Engineer: The target is an OmpA family protein from Vibrio, possibly a single domain of it: VSDIYALLNIDNQFAVDSAEIHPKYMGHLAEAAYILRDHPNLSLVVTGHADATGTPDYNQKLAQARAEQVKRYLTVFGITSERVTTKSVGDNLPLYEGETSAVRLTNRRVSIEVISPNSDSDSSINRNPTAGGAL

The starting design is a 75-residue minibinder: MSEKELKKLLKKLKKMLKKLEEKEKKNKNLSRTQKIFILMIKDAAKKVKYVKDKDEMKDKIEILIWPIKYVLAEQ

Computed backbone of the complex, before any changes:
Amino acid sequence: VSDIYALLNIDNQFAVDSAEIHPKYMGHLAEAAYILRDHPNLSLVVTGHADATGTPDYNQKLAQARAEQVKRYLTVFGITSERVTTKSVGDNLPLYEGETSAVRLTNRRVSIEVISPNSDSDSSINRNPTAGGAL
Amino acid sequence: MSEKELKKLLKKLKKMLKKLEEKEKKNKNLSRTQKIFILMIKDAAKKVKYVKDKDEMKDKIEILIWPIKYVLAEQ
Repeated sequence: VSDIYALLNIDNQFAVDSAEIHPKYMGHLAEAAYILRDHPNLSLVVTGHADATGTPDYNQKLAQARAEQVKRYLTVFGITSERVTTKSVGDNLPLYEGETSAVRLTNRRVSIEVISPNSDSDSSINRNPTAGGAL
Repeated sequence: MSEKELKKLLKKLKKMLKKLEEKEKKNKNLSRTQKIFILMIKDAAKKVKYVKDKDEMKDKIEILIWPIKYVLAEQ
């Protein structure tokens, strides 16, 4: 689970006004799908983000398109669409505050959560506690 | 409609896959990540011809062409 989470949340940035998947991230998506073959109980929530340039409505749609493109690649690599939920928060959840080019790049991203319906496993090794108590 | 277009796309995909396989065999320095990427591309390409909906098949072929181009351009 932590391996899948790390793969999906590294190199996950986008160019301005673009939902095109960077080639390096395409490889991450393929590797995650490969691992997910052995974990059919796991699902993904892909959240799209935009930087704060542009209107809120535009940013909402762009962020959704980013999440949808990630889902398209995952499904091409064999993950059923029912296992992948997309959503968009537009520019409402910046990773970093500010208006520099570096801040805007880091905010132009997708973020992915891995959902396990049977999360009974002991967490004594390799825990990432940021995973969701959220609903 | 579009059967000729789909046939052309499938032929293109098959040619690109052959080049990909040749590159895979020649390159002894492929990382595990690169090997998995190529494996997943090949697996997806095998399944695409069994997709019933022609628009869905076209879409999947077009999505696959881009990562293959990337791997082939990587030298």

Where does it sit?

Analyst: Its second and third helices cover a helical target surface that includes Met26, Ala30, Tyr34, Tyr73, Val76 and Phe77, along with charged Glu31, Arg37 and Arg72. All structures and outcomes here are model predictions, untested by experiment.

Engineer: The first candidate mutates the binder with A44L and D59E. Ala44 rests on target Val76, and Asp59 grazes target Arg72.

Analyst: It is far inferior by the score to its parent, the best design so far. No reliable pose emerges, so contacts offer no explanation, though leucine may crowd a tight spot.

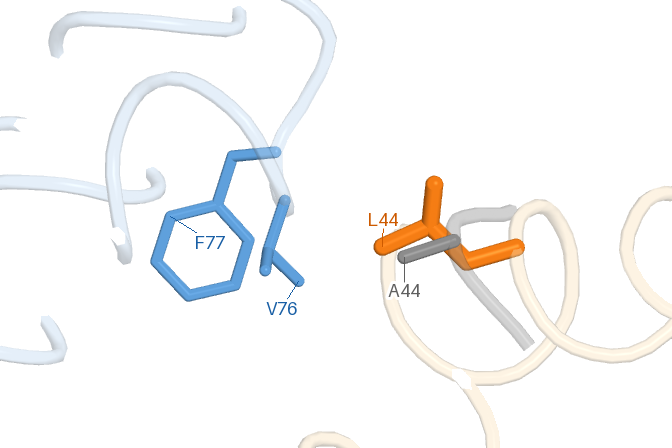
A44L near target Val76 and Phe77, with the old side chain gray, the new one orange and target residues blue. Only one of the repeated predictions is pictured each time, with dashes for its possible hydrogen bonds; the text counts only contacts that most of the models share.

Engineer: What about D43W, D59W and I63Q? Binder Asp43 forms a salt bridge with target Arg37, Asp59 skims Arg72, and Ile63 lies against Arg72, Tyr73 and Val76.

Analyst: Predicted affinity falls. Both tryptophans find contacts, but the bridge disappears and Gln63 misses Arg72. Putting a polar group against Tyr73 and Val76 may contribute.

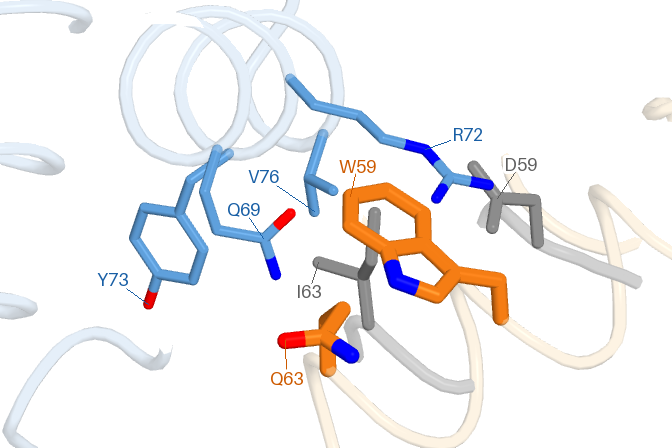
I63Q and D59W beside target Arg72, Tyr73 and Val76.

Engineer: And I41L with Y70F? Ile41 just reaches target Phe77, while Tyr70 leans on Pro23.

Analyst: The score is essentially unchanged. Leu41 meets Phe77 more fully and Phe70 keeps Pro23, suggesting the tyrosine hydroxyl is dispensable here.

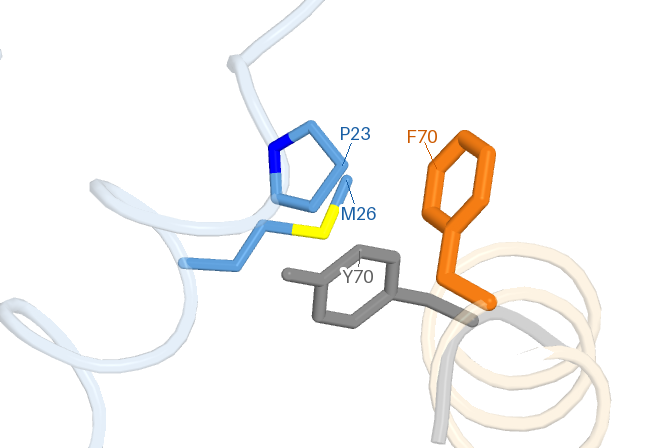
Y70F near target Pro23 and Met26.

Engineer: Next come K12E, T33R and F37S. Lys12 has no lasting target contact, Thr33 hydrogen-bonds to target Glu31, and Phe37 covers Met26, Gly27 and Ala30.

Analyst: Together they are predicted to diminish binding. Arg33 bridges to Glu31 and hydrogen-bonds to His28, but Ser37 only brushes Gly27 and Ala30, perhaps leaving that patch underfilled.

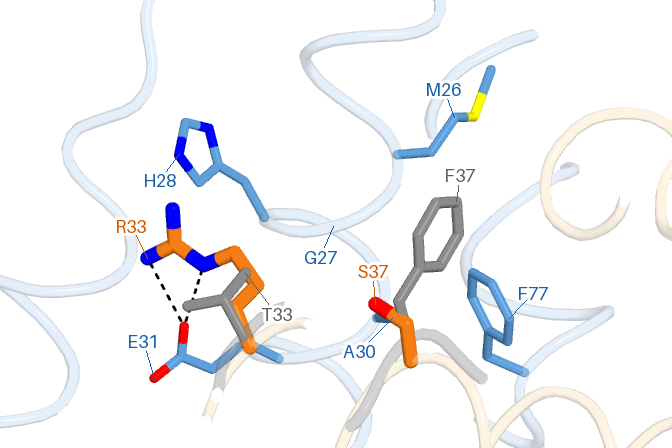
F37S and T33R near target Gly27, His28, Ala30 and Glu31.

Engineer: How do D59E, W66A and P67V fare? Asp59 hardly reaches target Arg72, Trp66 contacts Met26, and Pro67 touches Met26 and Tyr73.

Analyst: Predicted affinity rises, making this the parent. The longer Glu59 forms a salt bridge with Arg72, Ala66 grazes Tyr73, and Val67 keeps proline's contacts. Removing proline may also steady the helix, but the credit cannot be divided.

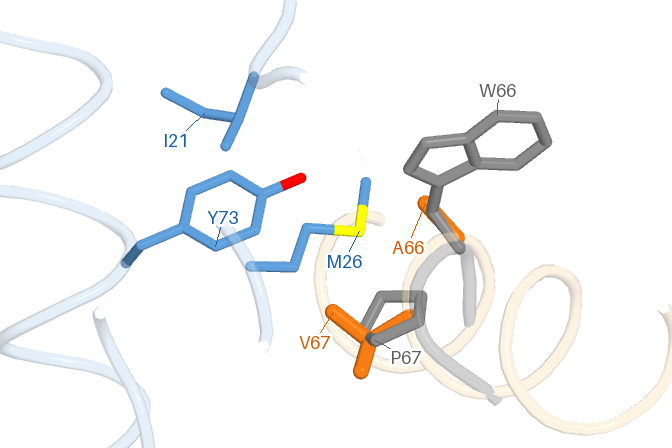
P67V and W66A near target Met26 and Tyr73.

Engineer: Then F37T and V67Y? Phe37 spans target Met26, Gly27 and Ala30, while Val67 meets Met26 and Tyr73.

Analyst: This candidate is superior by the score and becomes the parent. Thr37 contacts just Ala30. Tyr67 nestles against Met26, Tyr73 and Phe77 and hydrogen-bonds to the Tyr73 backbone. Its ring plausibly fills the hydrophobic patch, with the smaller threonine making room.

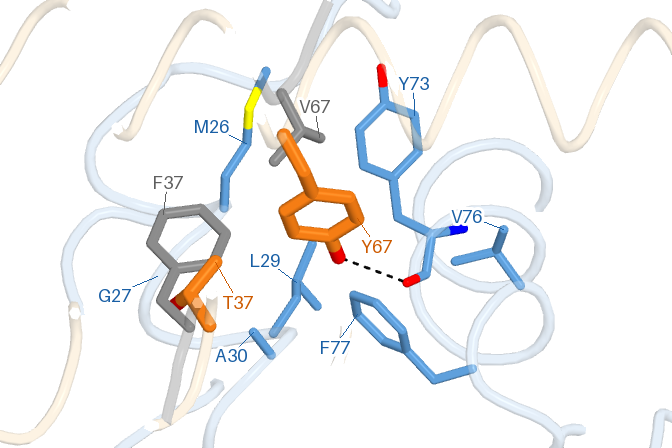
V67Y and F37T among target Met26, Ala30, Tyr73 and Phe77.

Engineer: Consider L30M, D43Q and Y70N. Leu30 is in a loop without steady target contact, Asp43 pairs with target Arg37, and Tyr70 now covers Pro23, Met26 and Gly27.

Analyst: Predicted binding holds about level, so the parent stays. Gln43 hydrogen-bonds to Arg37 and Asn70 retains Pro23 and Met26, which may be enough.

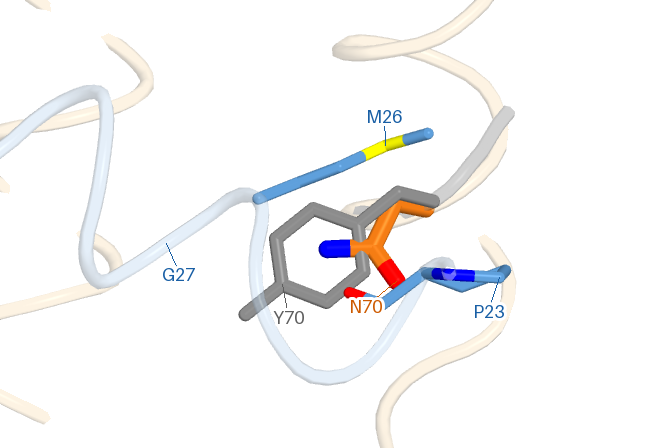
Y70N beside target Pro23, Met26 and Gly27.

Engineer: What happens with L39E, K60D and Y67R? Leu39 rests on target Tyr34, Lys60 on Val76, and Tyr67 on Met26, Tyr73 and Phe77.

Analyst: Predicted affinity falls sharply. Asp60 gains a bridge to Arg72, but Glu39 scarcely meets Tyr34, and Arg67 keeps only Met26, losing the backbone hydrogen bond too. Charges probably suit these nonpolar surfaces poorly.

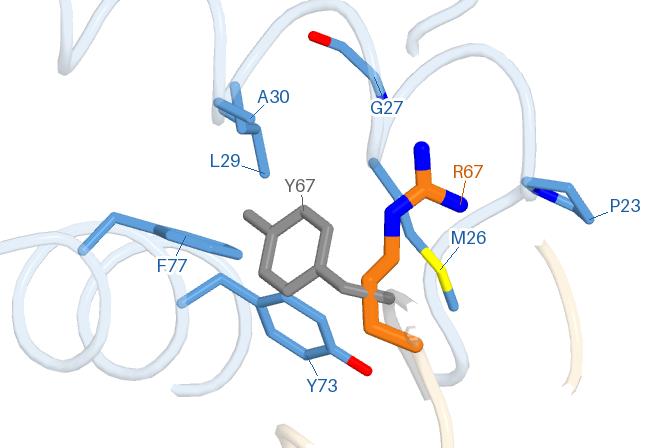
Y67R near target Met26, Tyr73 and Phe77.

Engineer: And M40I with L64W? Met40 reaches target Ala33, Tyr34, Arg37 and Phe77, and Leu64 touches Val76.

Analyst: The pair is far inferior by the score. Ile40 trades Ala33 and Arg37 for Ala30, Trp64 gains no partner, and binder Leu39, Ala44 and Ile63 lose contacts. Branching or added bulk may unsettle the fit.

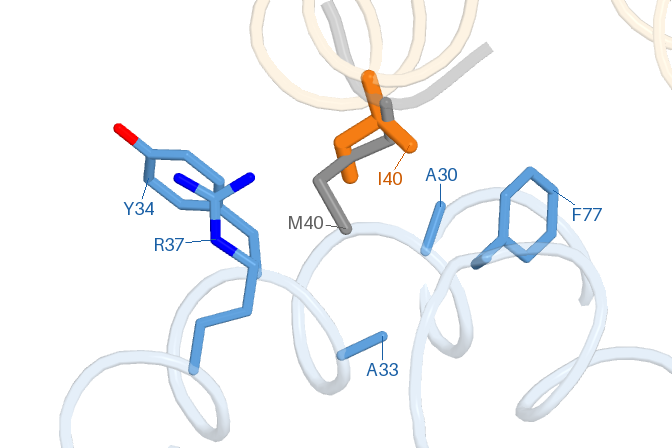
M40I among target Ala30, Ala33, Tyr34, Arg37 and Phe77.

Engineer: How about D43Q and M57K? Asp43 bridges to target Arg37, and Met57 has no regular partner on the target.

Analyst: Predicted affinity barely moves. Lys57 stays out of contact, and Gln43 hydrogen-bonds to Arg37, so a neutral polar partner seems sufficient.

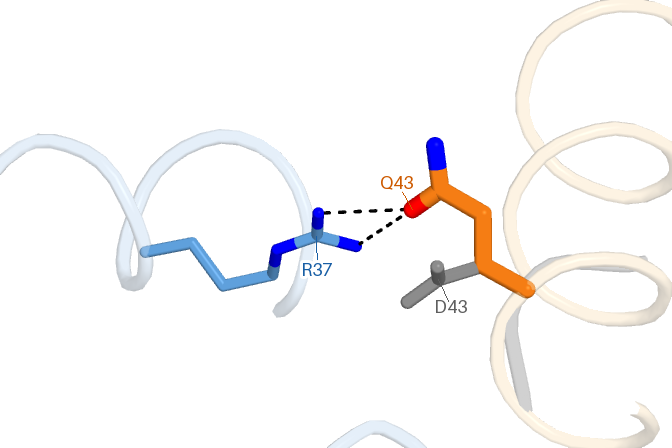
D43Q beside target Arg37.

Engineer: Take M40Q, I41V and E59D. Met40 lies among target Ala33, Tyr34, Arg37 and Phe77, Ile41 skims Phe77, and Glu59 both contacts and bridges to Arg72.

Analyst: They are predicted to diminish binding greatly. Val41 still skims Phe77, and Asp59 keeps the bridge with less packing. Gln40 hydrogen-bonds to Arg37 and the backbones of Ala30 and Phe77, yet that may not repay burying an amide in methionine's place.

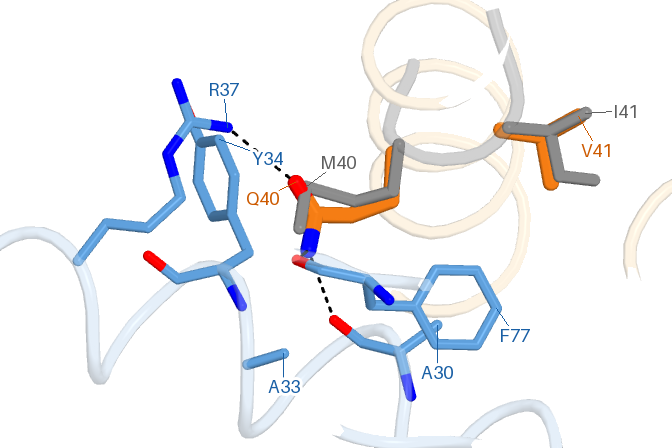
M40Q and I41V near target Ala30, Tyr34, Arg37 and Phe77.

Engineer: And D43Q with K46E and I65M? Of the original residues, only Asp43 steadily engages the target, at Arg37.

Analyst: The candidate roughly ties with the parent. Gln43 again supplies a hydrogen bond, while Glu46 and Met65 stay off the interface, likely explaining their tolerance.

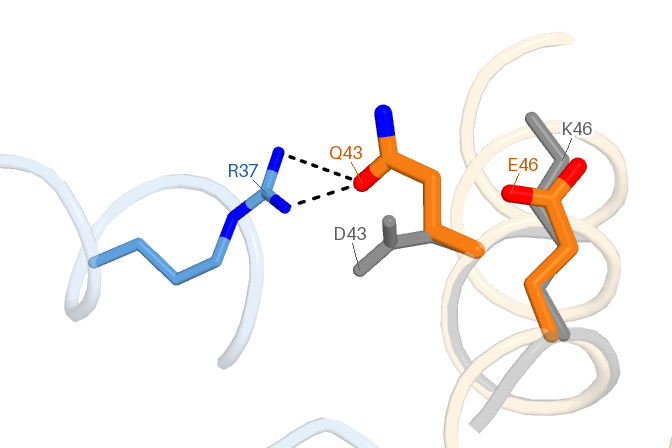
D43Q and K46E, with target Arg37.

Engineer: What of T33R and Y70N? Thr33 touches target Gly27 and hydrogen-bonds to Glu31, and Tyr70 covers Pro23, Met26 and Gly27.

Analyst: By the score, little changes. Arg33 adds His28 contact and bridges to Glu31, while Asn70 gives up Gly27. Both positions appear forgiving.

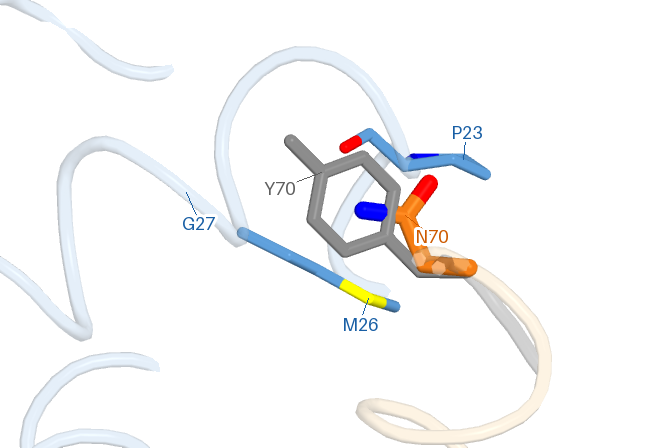
Y70N near target Pro23, Met26 and Gly27.

Engineer: Suppose T33R joins D43Q, altering the hydrogen bond to target Glu31 and the bridge to Arg37?

Analyst: Predicted binding is comparable. Arg33 bridges to Glu31 and Gln43 hydrogen-bonds to Arg37. Each target charge keeps a partner, and the kind of pairing may matter little.

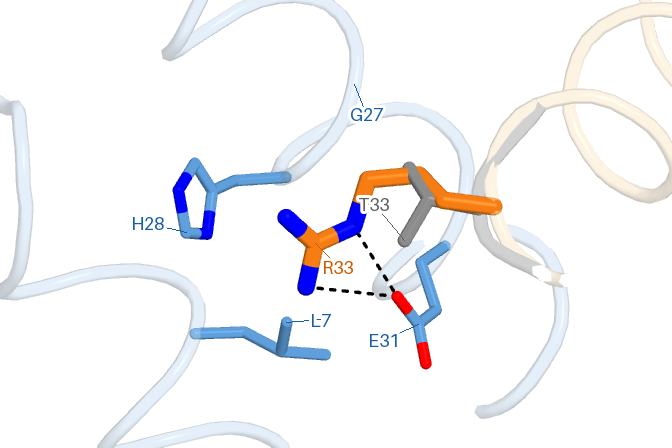
T33R near target Gly27, His28 and Glu31.

Engineer: Now I63M and Y70F? Ile63 sits against target Arg72, Tyr73 and Val76, and Tyr70 against Pro23, Met26 and Gly27.

Analyst: Predicted affinity falls. Met63 keeps the same neighbors and Phe70 loses only Gly27, so contacts explain little. Since other candidates tolerate that loss, I suspect flexible methionine fits less snugly than isoleucine.

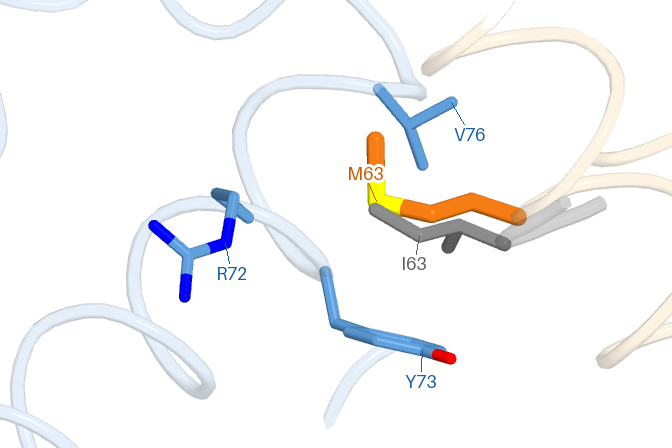
I63M against target Arg72, Tyr73 and Val76.

Engineer: And I36V with Y70L? Ile36 contacts target Glu31 and Tyr34, while Tyr70 spans Pro23, Met26 and Gly27.

Analyst: It scores much like the parent. Val36 keeps both partners and Leu70 keeps Pro23 and Met26, though binder Arg32 loses its Glu31 bridge. Smaller hydrophobic side chains apparently suffice here.

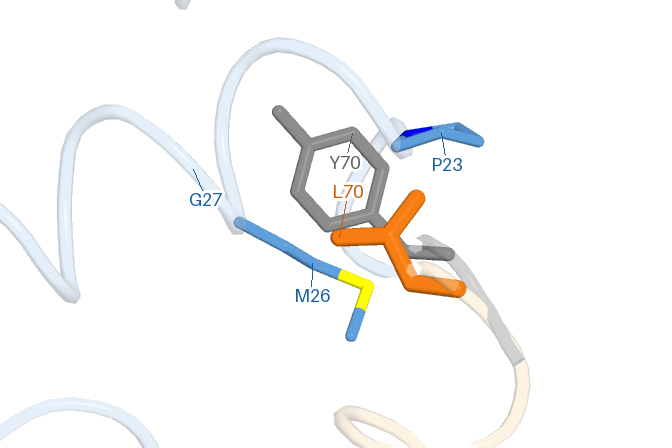
Y70L beside target Pro23, Met26 and Gly27.

Engineer: What about M40A, K60F and Y67F? Met40 contacts target Ala33, Tyr34, Arg37 and Phe77, and Lys60 touches Val76. Tyr67 meets Met26, Tyr73 and Phe77, hydrogen-bonding to the Tyr73 backbone.

Analyst: Predicted affinity drops steeply. Ala40 retains only Phe77, Phe60 stays on Val76, and Phe67 keeps the packing without the hydrogen bond. A cavity at position 40 and the missing hydroxyl could both contribute.

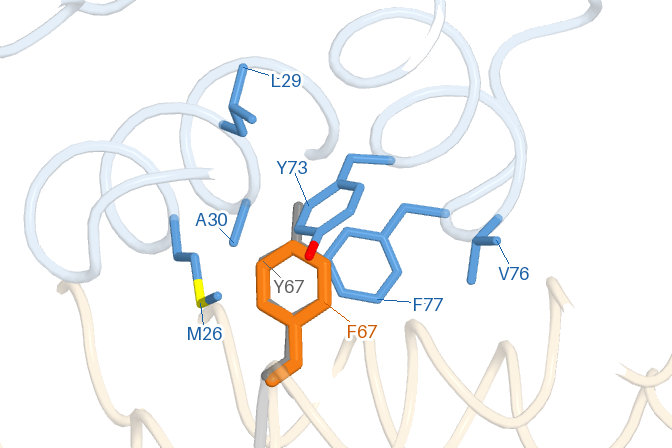
Y67F among target Met26, Tyr73 and Phe77.

Engineer: Which design is best overall?

Analyst: The one carrying F37T, D59E, W66A and P67Y. It is far superior to the start by the score, with a confidently predicted interface: MSEKELKKLLKKLKKMLKKLEEKEKKNKNLSRTQKITILMIKDAAKKVKYVKDKDEMKEKIEILIAYIKYVLAEQ

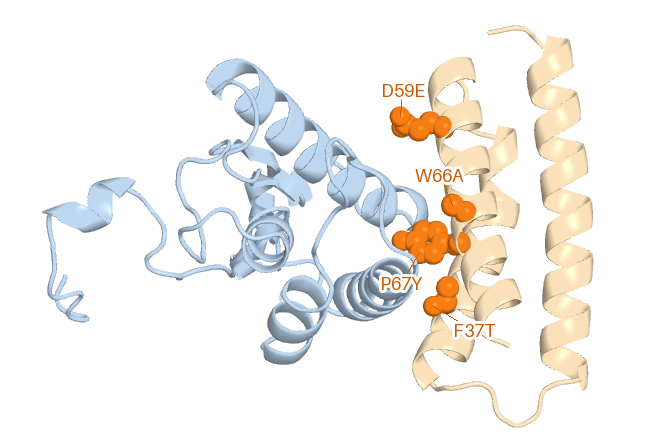
The final complex, with the target pale blue, the binder pale orange and side chains that differ from the start as orange spheres.

Engineer: So what does this target want from a binder?

Analyst: The predictions favor a closely fitted hydrophobic center. Binder Met40 lies against target Tyr34 and Phe77, Ile63 against Tyr73 and Val76, and Tyr67 against Met26, Tyr73 and Phe77, with its backbone hydrogen bond. Leu39 and Leu64 support them, alongside small residues at 37, 44 and 66.

Around that center, they favor polar partners for the target's charges: glutamate at binder position 59 for Arg72, aspartate or glutamine at 43 for Arg37, and threonine or arginine at 33 for Glu31. Position 70 accepts varied side chains.

They argue against replacing Met40, Ile63 or Tyr67, adding charge at 39, or enlarging 44 or 64. These mutations all come in combinations, so each individual warning remains an inference.